# Mutational analysis of a nanobody against N-acetylmuramoyl-L-alanine amidase

Target, N-acetylmuramoyl-L-alanine amidase: MKLKKSKRTIKYIVVHCTATPEGREHTAQDIDRWHKQRGFKEIGYNYVVKLDGTIELGRDVDKIPAHVEGYNANSIGITYVGGVDKDKFRAKDTRTEAQKKSLMVLLKELRKLYPTAQILGHRDFKGVNKACPSFDAKEEYKNI

Starting nanobody, numbered sequentially: EVQLVESGGGLVQAGGSLRLSCVASGITYGLGAIAWYRQPPGNERDWVATILYDITYYADSVKGRFTVSRDNAKNTLYLQMNSLEPEDTATYYCWDYDNDIWGQGTLVTVSS

The predicted pose of the binder on its target:
Amino acid sequence: MKLKKSKRTIKYIVVHCTATPEGREHTAQDIDRWHKQRGFKEIGYNYVVKLDGTIELGRDVDKIPAHVEGYNANSIGITYVGGVDKDKFRAKDTRTEAQKKSLMVLLKELRKLYPTAQILGHRDFKGVNKACPSFDAKEEYKNI
Amino acid sequence: EVQLVESGGGLVQAGGSLRLSCVASGITYGLGAIAWYRQPPGNERDWVATILYDITYYADSVKGRFTVSRDNAKNTLYLQMNSLEPEDTATYYCWDYDNDIWGQGTLVTVSS
Repeated sequence: MKLKKSKRTIKYIVVHCTATPEGREHTAQDIDRWHKQRGFKEIGYNYVVKLDGTIELGRDVDKIPAHVEGYNANSIGITYVGGVDKDKFRAKDTRTEAQKKSLMVLLKELRKLYPTAQILGHRDFKGVNKACPSFDAKEEYKNI
Repeated sequence: EVQLVESGGGLVQAGGSLRLSCVASGITYGLGAIAWYRQPPGNERDWVATILYDITYYADSVKGRFTVSRDNAKNTLYLQMNSLEPEDTATYYCWDYDNDIWGQGTLVTVSS
């Protein structure tokens, strides 16, 4: 796939989950609505990976995202739909095989655009949810 | 710093109702994903209900009897509990997903 390169200096590529129950599909439009309800101007992530592996565009990469306080100006935000189990609402790696494949493809394309950016999970930042994105993204993507 | 404070617990007879509140402070934006859990005496914490933006989720054991809602202007989460049964006796906690922070809990005792 061919991605738009941001005019911003990108130091971090950060992987999130929506913290929604396993098996429930959501779209970038859904997240845009939710974030506006929370007080954002629009969806805070740049990319959304749906359950079927579809990569939807969120906030334009030239705009500063709203996903990691203190790090937004120099980062790209990616979310996948899911991240909690449906029975107890606890953190779970709910990524479908299609999502795992699409995340890998997306991150490799982003690496081509941002050769030195650090790929992290949301939980790798101080003062944030230790569970998000419900798997160890830093470790999983360390060789990208 | 984000803090959560539960209130509204107490003693109630079976068949009765209570409304619990969870007030959040120290947040920059409106509430994200917030959940209610409960811990019956001598048991593990069990999930009760979650509100995530405009979506609500309920455990099967409380579906149809409990309603979660929120007032974003007050950063407050509510749990309306109707048709209470003795097995609903527990300490009820709210939990903020974004900060992984628990409140102190509020005790609900349902007598037969």

All structures and effects on binding described here are computed predictions, not measurements.

## 1. Positions 30 and 98

The first mutant changes the binder's G to E at position 30 (CDR1) and D to T at position 98 (CDR3). Both original residues engage target R38, G30 by a backbone hydrogen bond and D98 by a salt bridge. Given these mutations, the mutant is expected to bind less well than its parent, the starting design. E30 keeps the backbone bond, but T98 finds no steady partner. Either mutation could be responsible.

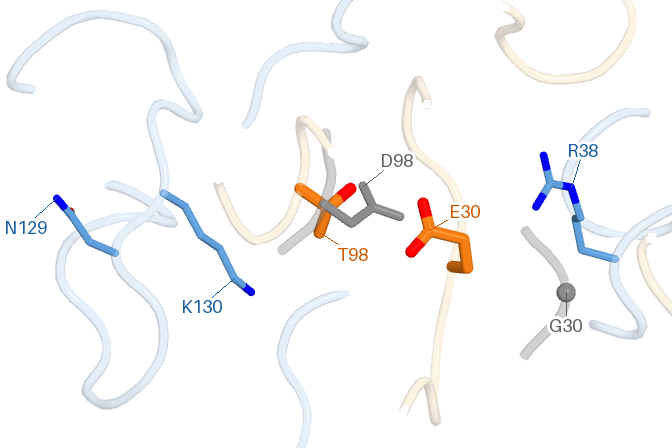
D to T at 98 and G to E at 30 near target R38, N129 and K130, with old side chains gray, new ones orange and target residues blue. Only one of the repeated predictions is pictured each time, with dashes for its possible hydrogen bonds; the text counts only contacts that most of the models share.

## 2. Positions 55 and 97

I to K at position 55 (CDR2) accompanies Y to V at position 97 (CDR3). I55 rests against target W34, and Y97 against A19 and V84. The pair is classed as lowering predicted affinity. K55 brings a positive charge near target R33, while V97 only grazes A19, so repulsion and lost packing may both contribute.

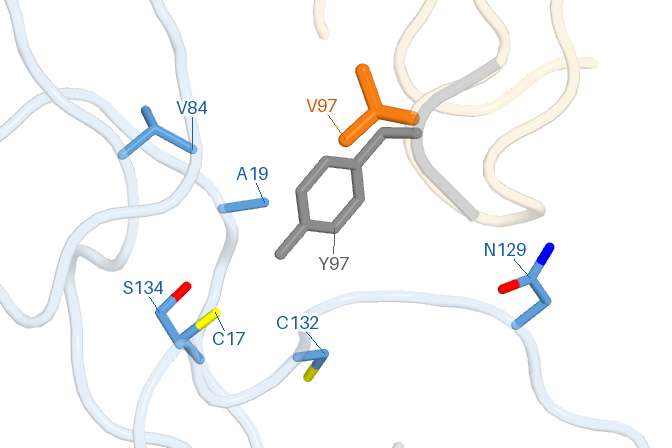
Y to V at 97, with target A19, V84 and C132.

## 3. Position 53

Y to W at position 53 enlarges a CDR2 ring that lies against target W34 and H35. Relative to the parent, binding is predicted to stay about the same, and the mutation is not kept. W53 retains both partners and reaches R38, suggesting that either aromatic ring suits this helical surface.

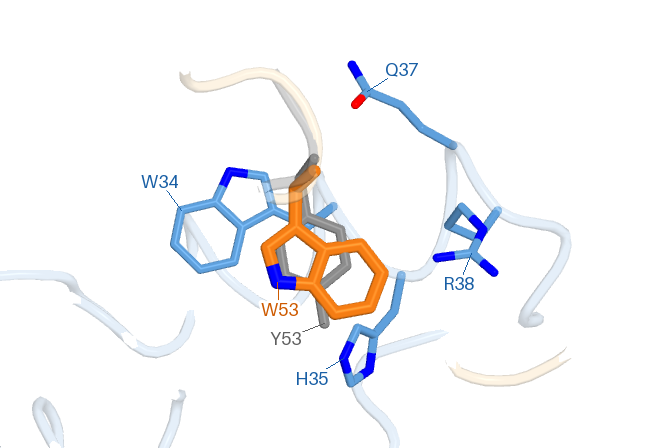
Y to W at 53, with target W34, H35 and R38.

## 4. Position 53

Y to D at position 53 replaces that ring, and its contacts with target W34 and H35, with a short acid. In the model, binding is impaired. D53 still touches W34 and forms a salt bridge with R38, but H35 is released and the binder's G30 and D98 lose their bonds to R38. The new charge pair apparently cannot compensate.

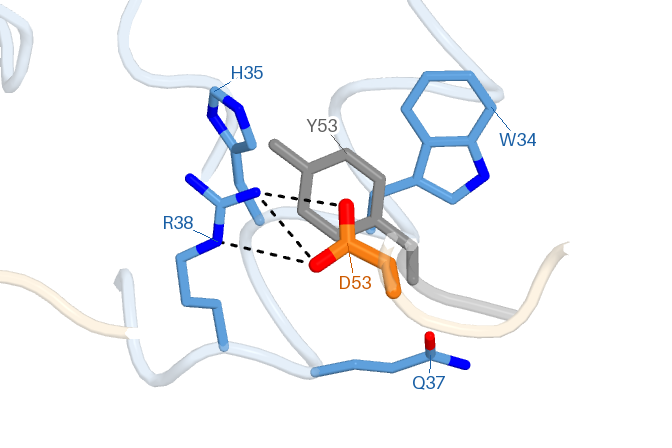
Y to D at 53, with target W34, H35 and R38.

## 5. Position 50

T to I at position 50 alters a CDR2 residue in contact with target F89. The mutant is expected to fall short of the parent. I50 still meets F89, and binder W47 gains a hydrogen bond to the target's D87 backbone, but D98 loses its salt bridge. The bulkier side chain may shift how the binder sits.

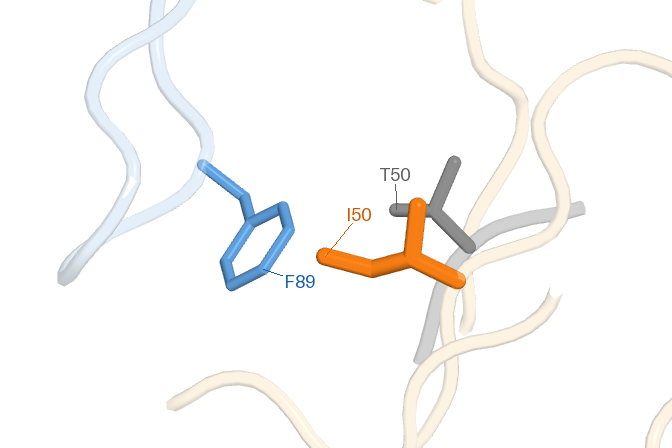
T to I at 50, with target F89.

## 6. Positions 30 and 98

G to P at position 30 and D to E at position 98 change two binder residues bonded to target R38. The combination is rated as roughly preserving predicted affinity and is not retained. P30 keeps the backbone bond and adds packing against R38, while the longer acid maintains the salt bridge. Binder Y37 loses contact with target R90, perhaps offsetting any gain.

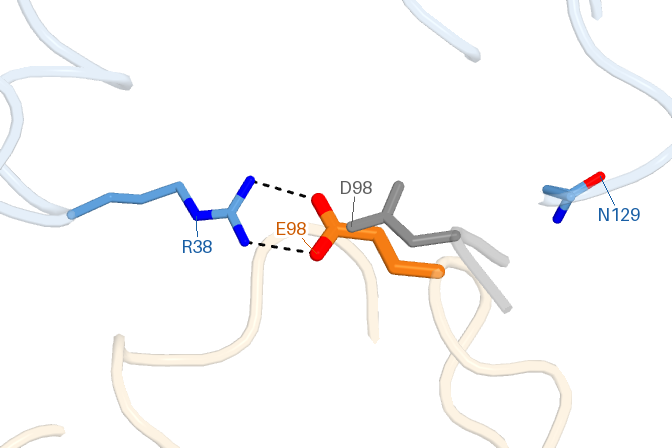
D to E at 98, with target R38 and N129.

## 7. Position 98

D to S at position 98 removes the acid paired with target R38. This is predicted to leave binding essentially unchanged, so the parent stays. S98 makes a backbone hydrogen bond with target K130, and binder Y29, Y53 and Y97 gain contacts, although G30 loses its bond to R38. The salt bridge thus seems replaceable.

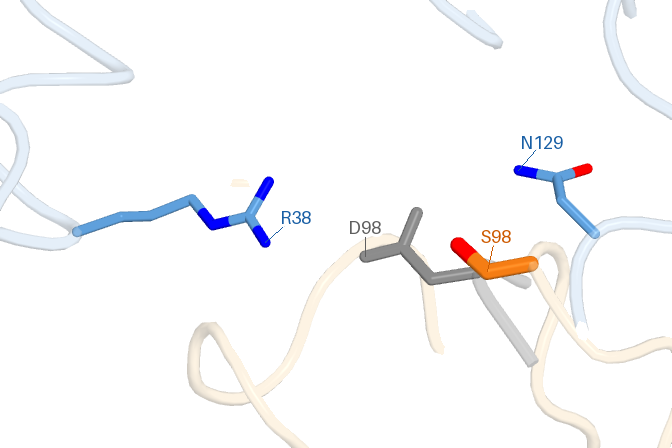
D to S at 98, with target R38 and N129.

## 8. Position 97

Y to W at position 97 enlarges the ring lying against target A19 and V84. Modelled binding is improved, and this mutant becomes the parent. W97 keeps both partners and extends to C17 and C132. The broader indole probably fills this largely nonpolar site more completely, outweighing a lost contact between binder Y37 and target R90.

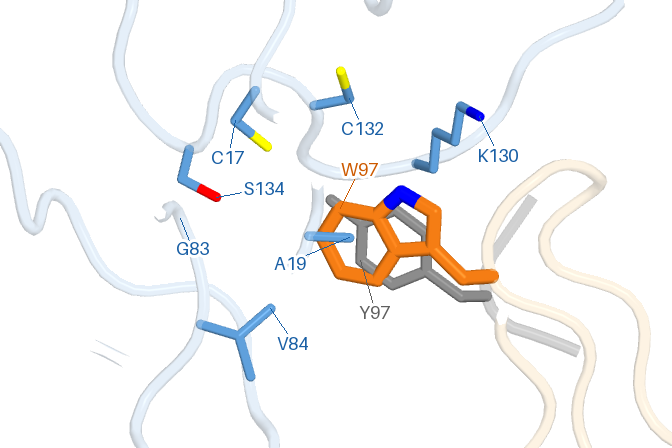
Y to W at 97, with target C17, A19, V84 and C132.

## 9. Position 53

Y to L at position 53 replaces a ring that now contacts target W34 and R38. The mutant is expected to bind more weakly than the parent. L53 touches the same residues, so the contacts alone do not explain the decline. Together with the W and D mutants, it suggests a preference for a flat aromatic face.

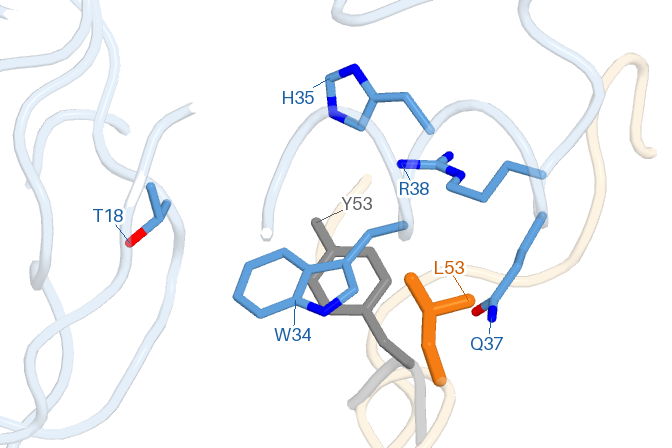
Y to L at 53, with target W34 and R38.

## 10. Position 100

D to K at position 100 reverses the charge of a CDR3 residue beside target N129. The mutation is classed as sharply lowering predicted affinity. K100 contacts N129 and K130, while binder W97 loses target C17 and C132. Placing lysine beside lysine plausibly causes repulsion that unseats the loop.

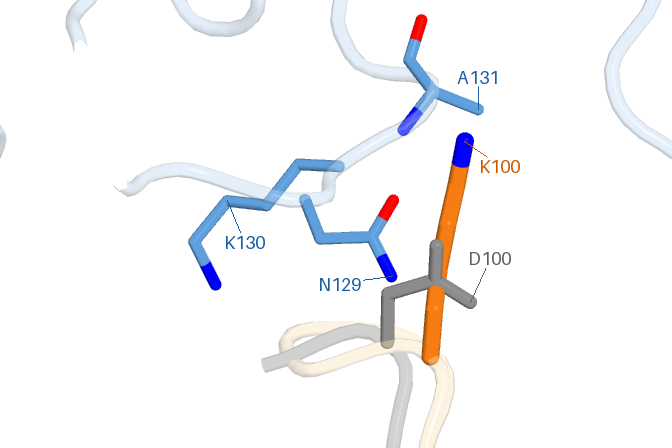
D to K at 100, with target N129 and K130.

## 11. Positions 52 and 98

L to F at position 52 (CDR2) is combined with D to E at position 98. L52 touches target T20, and D98 pairs with R38. Against the parent, the result is predicted to be a poorer binder. F52 spreads onto A19 and W34, and E98 keeps the salt bridge while adding a backbone bond with N129. These added contacts leave the loss unexplained.

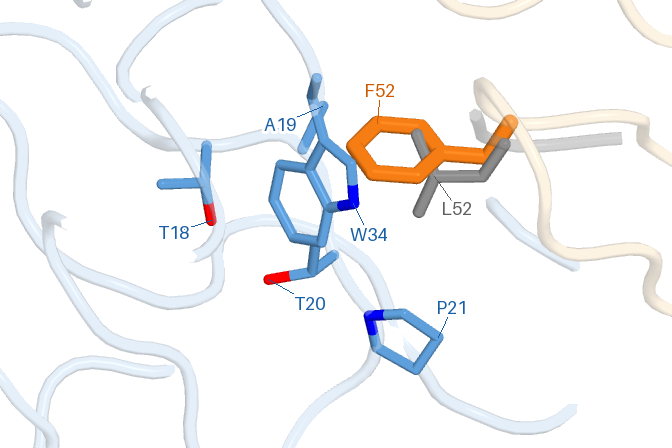
L to F at 52, with target A19, T20 and W34.

## 12. Positions 32 and 57

This mutant carries G to K at position 32 (CDR1) and Y to H at position 57 (CDR2). G32 hardly reaches target R38, whereas Y57 lies against P21 and F89 and hydrogen-bonds to R24. Computed binding is impaired. K32 bonds to the target's C17 backbone, but binder W97 loses C17 and C132, and H57 retains only R24. Crowding by lysine, the smaller ring, or both could be the cause.

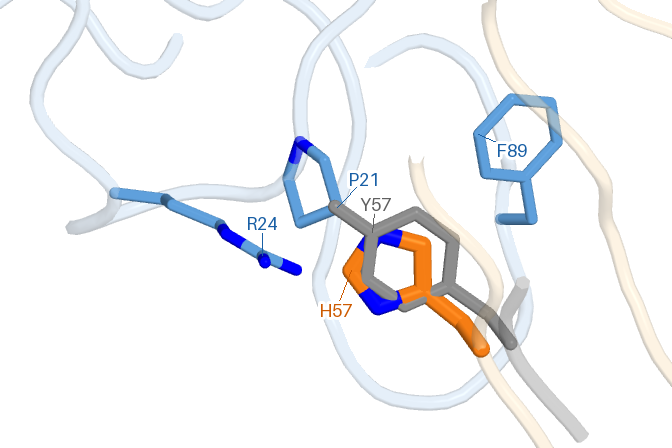
Y to H at 57, with target P21, R24 and F89.

## 13. Position 55

I to W at position 55 enlarges a residue that, in this parent, only brushes target R24, H26 and W34. The mutant is expected to trail the parent in binding. W55 sits more fully against these residues, and binder Y53 gains a hydrogen bond to target R38. The contacts offer no clear cause, though the indole may be awkward to accommodate.

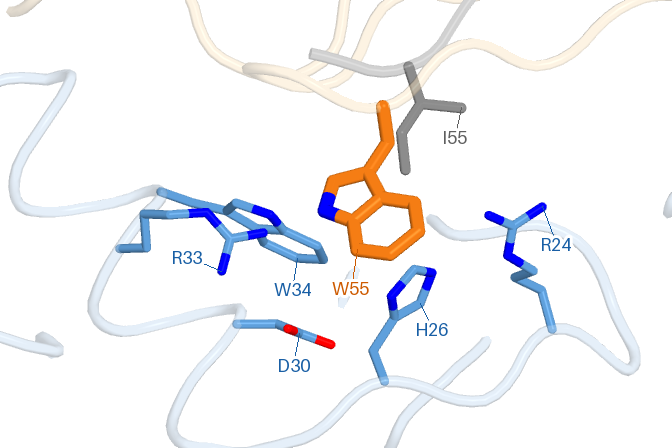
I to W at 55, with target R24, H26 and W34.

## 14. Positions 30 and 33

G to P at position 30 is paired with A to V at position 33, both in CDR1. G30 bonds to target R38 through its backbone, and A33 has no steady partner. The pair is rated as enhancing predicted affinity, and both mutations are carried forward. P30 still bonds to R38, V33 lightly touches A19, and binder Y37, L52 and D54 gain contacts with target R90, W34 and Q37, respectively. Proline may stiffen the loop and valine fill space, but neither is tested alone.

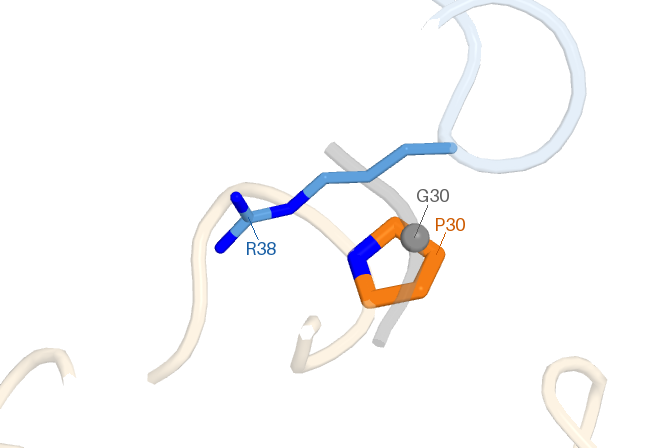
G to P at 30, with target R38.

## 15. Positions 97 and 98

W to F at position 97 accompanies D to E at position 98. W97 contacts target C17, A19, V84, A91 and C132, while D98 now pairs with R38 and K130. The change is predicted to weaken binding. Both new residues bond to N129 through the backbone, but F97 gives up A91 and E98 loses K130. The smaller ring and longer acid may each fit less well.

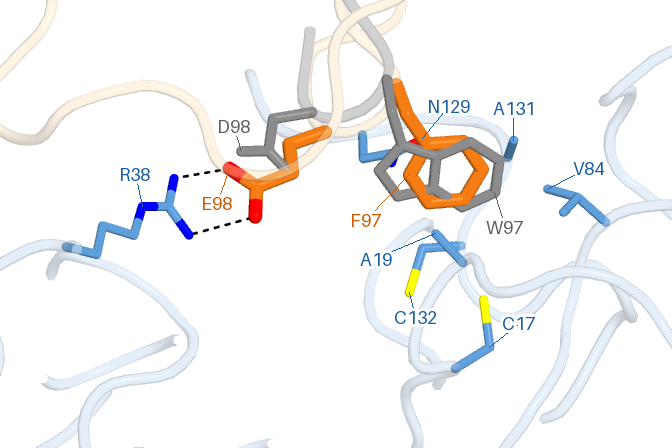
W to F at 97 and D to E at 98, with target C17, A19, R38, V84 and N129.

## 16. Positions 30 and 31

P to A at position 30 and L to I at position 31 alter adjacent CDR1 residues. P30 hydrogen-bonds to target R38, which L31 only skims. Predicted binding is impaired. A30 engages R38 more extensively, whereas I31 has no steady contact. Lost rigidity or isoleucine's branching might matter, but the contacts do not settle this.

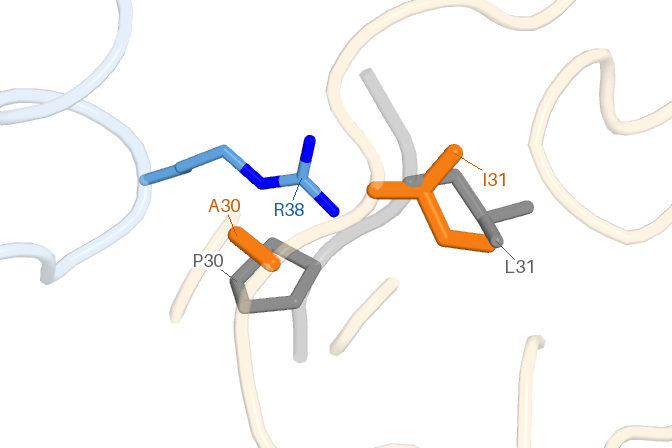
P to A at 30 and L to I at 31, with target R38.

## 17. Positions 29 and 52

Y to R at position 29 (CDR1) is combined with L to H at position 52. Y29 rests against target F40, and L52 against T20 and W34. The mutant is expected to surpass the parent, and replaces it. Both new residues preserve that packing and add hydrogen bonds to the target backbone, R29 at R38 and G39, and H52 at T18 and A19. Satisfying these polar groups probably helps, although the contributions cannot be separated.

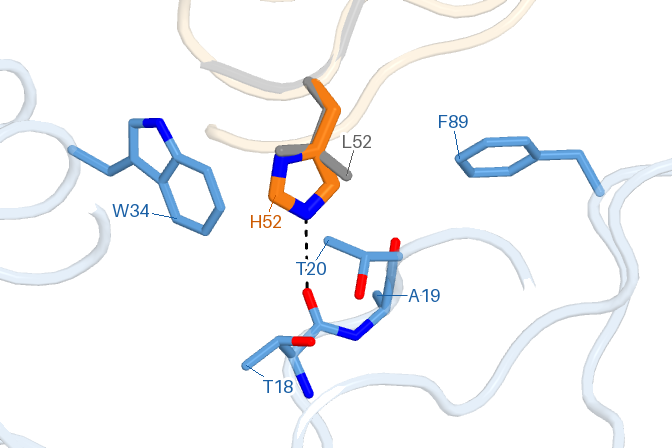
L to H at 52, with target T18, A19, T20 and W34.

## 18. Position 50

T to P at position 50 again alters the residue beside target F89. The mutation is classed as greatly lowering predicted affinity. P50 still touches F89, but binder H52 loses its bond to target A19, and W97 and D98 trade contacts with K130 for backbone bonds to N129. As with isoleucine, the effects lie elsewhere, suggesting that threonine supports the binder's local shape.

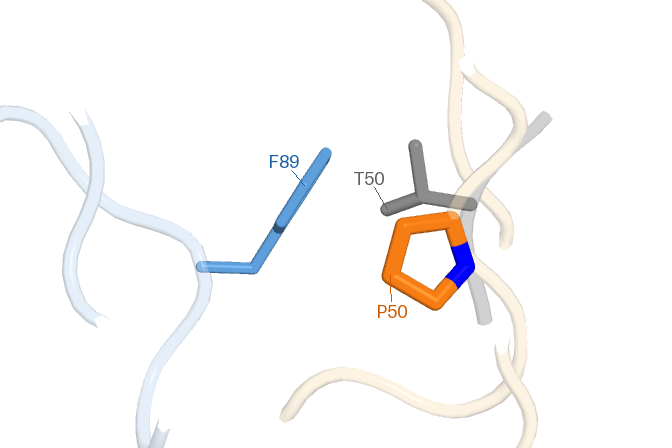
T to P at 50, with target F89.

## What the predictions favor

The best design is mutant 17, predicted to bind far better than the start, with a confidently modelled interface. It carries Y to R at position 29, G to P at 30, A to V at 33, L to H at 52 and Y to W at 97.

Final sequence: EVQLVESGGGLVQAGGSLRLSCVASGITRPLGVIAWYRQPPGNERDWVATIHYDITYYADSVKGRFTVSRDNAKNTLYLQMNSLEPEDTATYYCWDWDNDIWGQGTLVTVSS

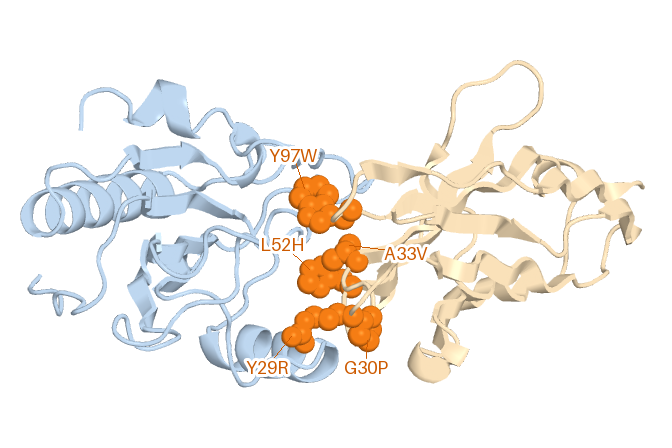
The final complex, with the target pale blue, the binder pale orange and the mutated side chains as orange spheres.

The predictions favor tryptophan at binder position 97, against target C17, A19, V84 and C132, the only gain traced to a single mutation. They also favor an aromatic ring at 53 against target W34. Two pairs are supported jointly: P30 with V33, and R29 with H52, the latter pair combining packing with hydrogen bonds to the target backbone.

Around target F89, the favored binder retains T50, Y57 and the untested framework residues Y37 and W47. It keeps D54, also untested, and D100 near the basic target residues R33 and K130, whereas the acid at 98 appears replaceable. The changes to avoid are lysine at 100, proline or isoleucine at 50, leucine or aspartate at 53, and tryptophan or, less certainly, lysine at 55. Extra contacts alone do not reliably improve predicted binding.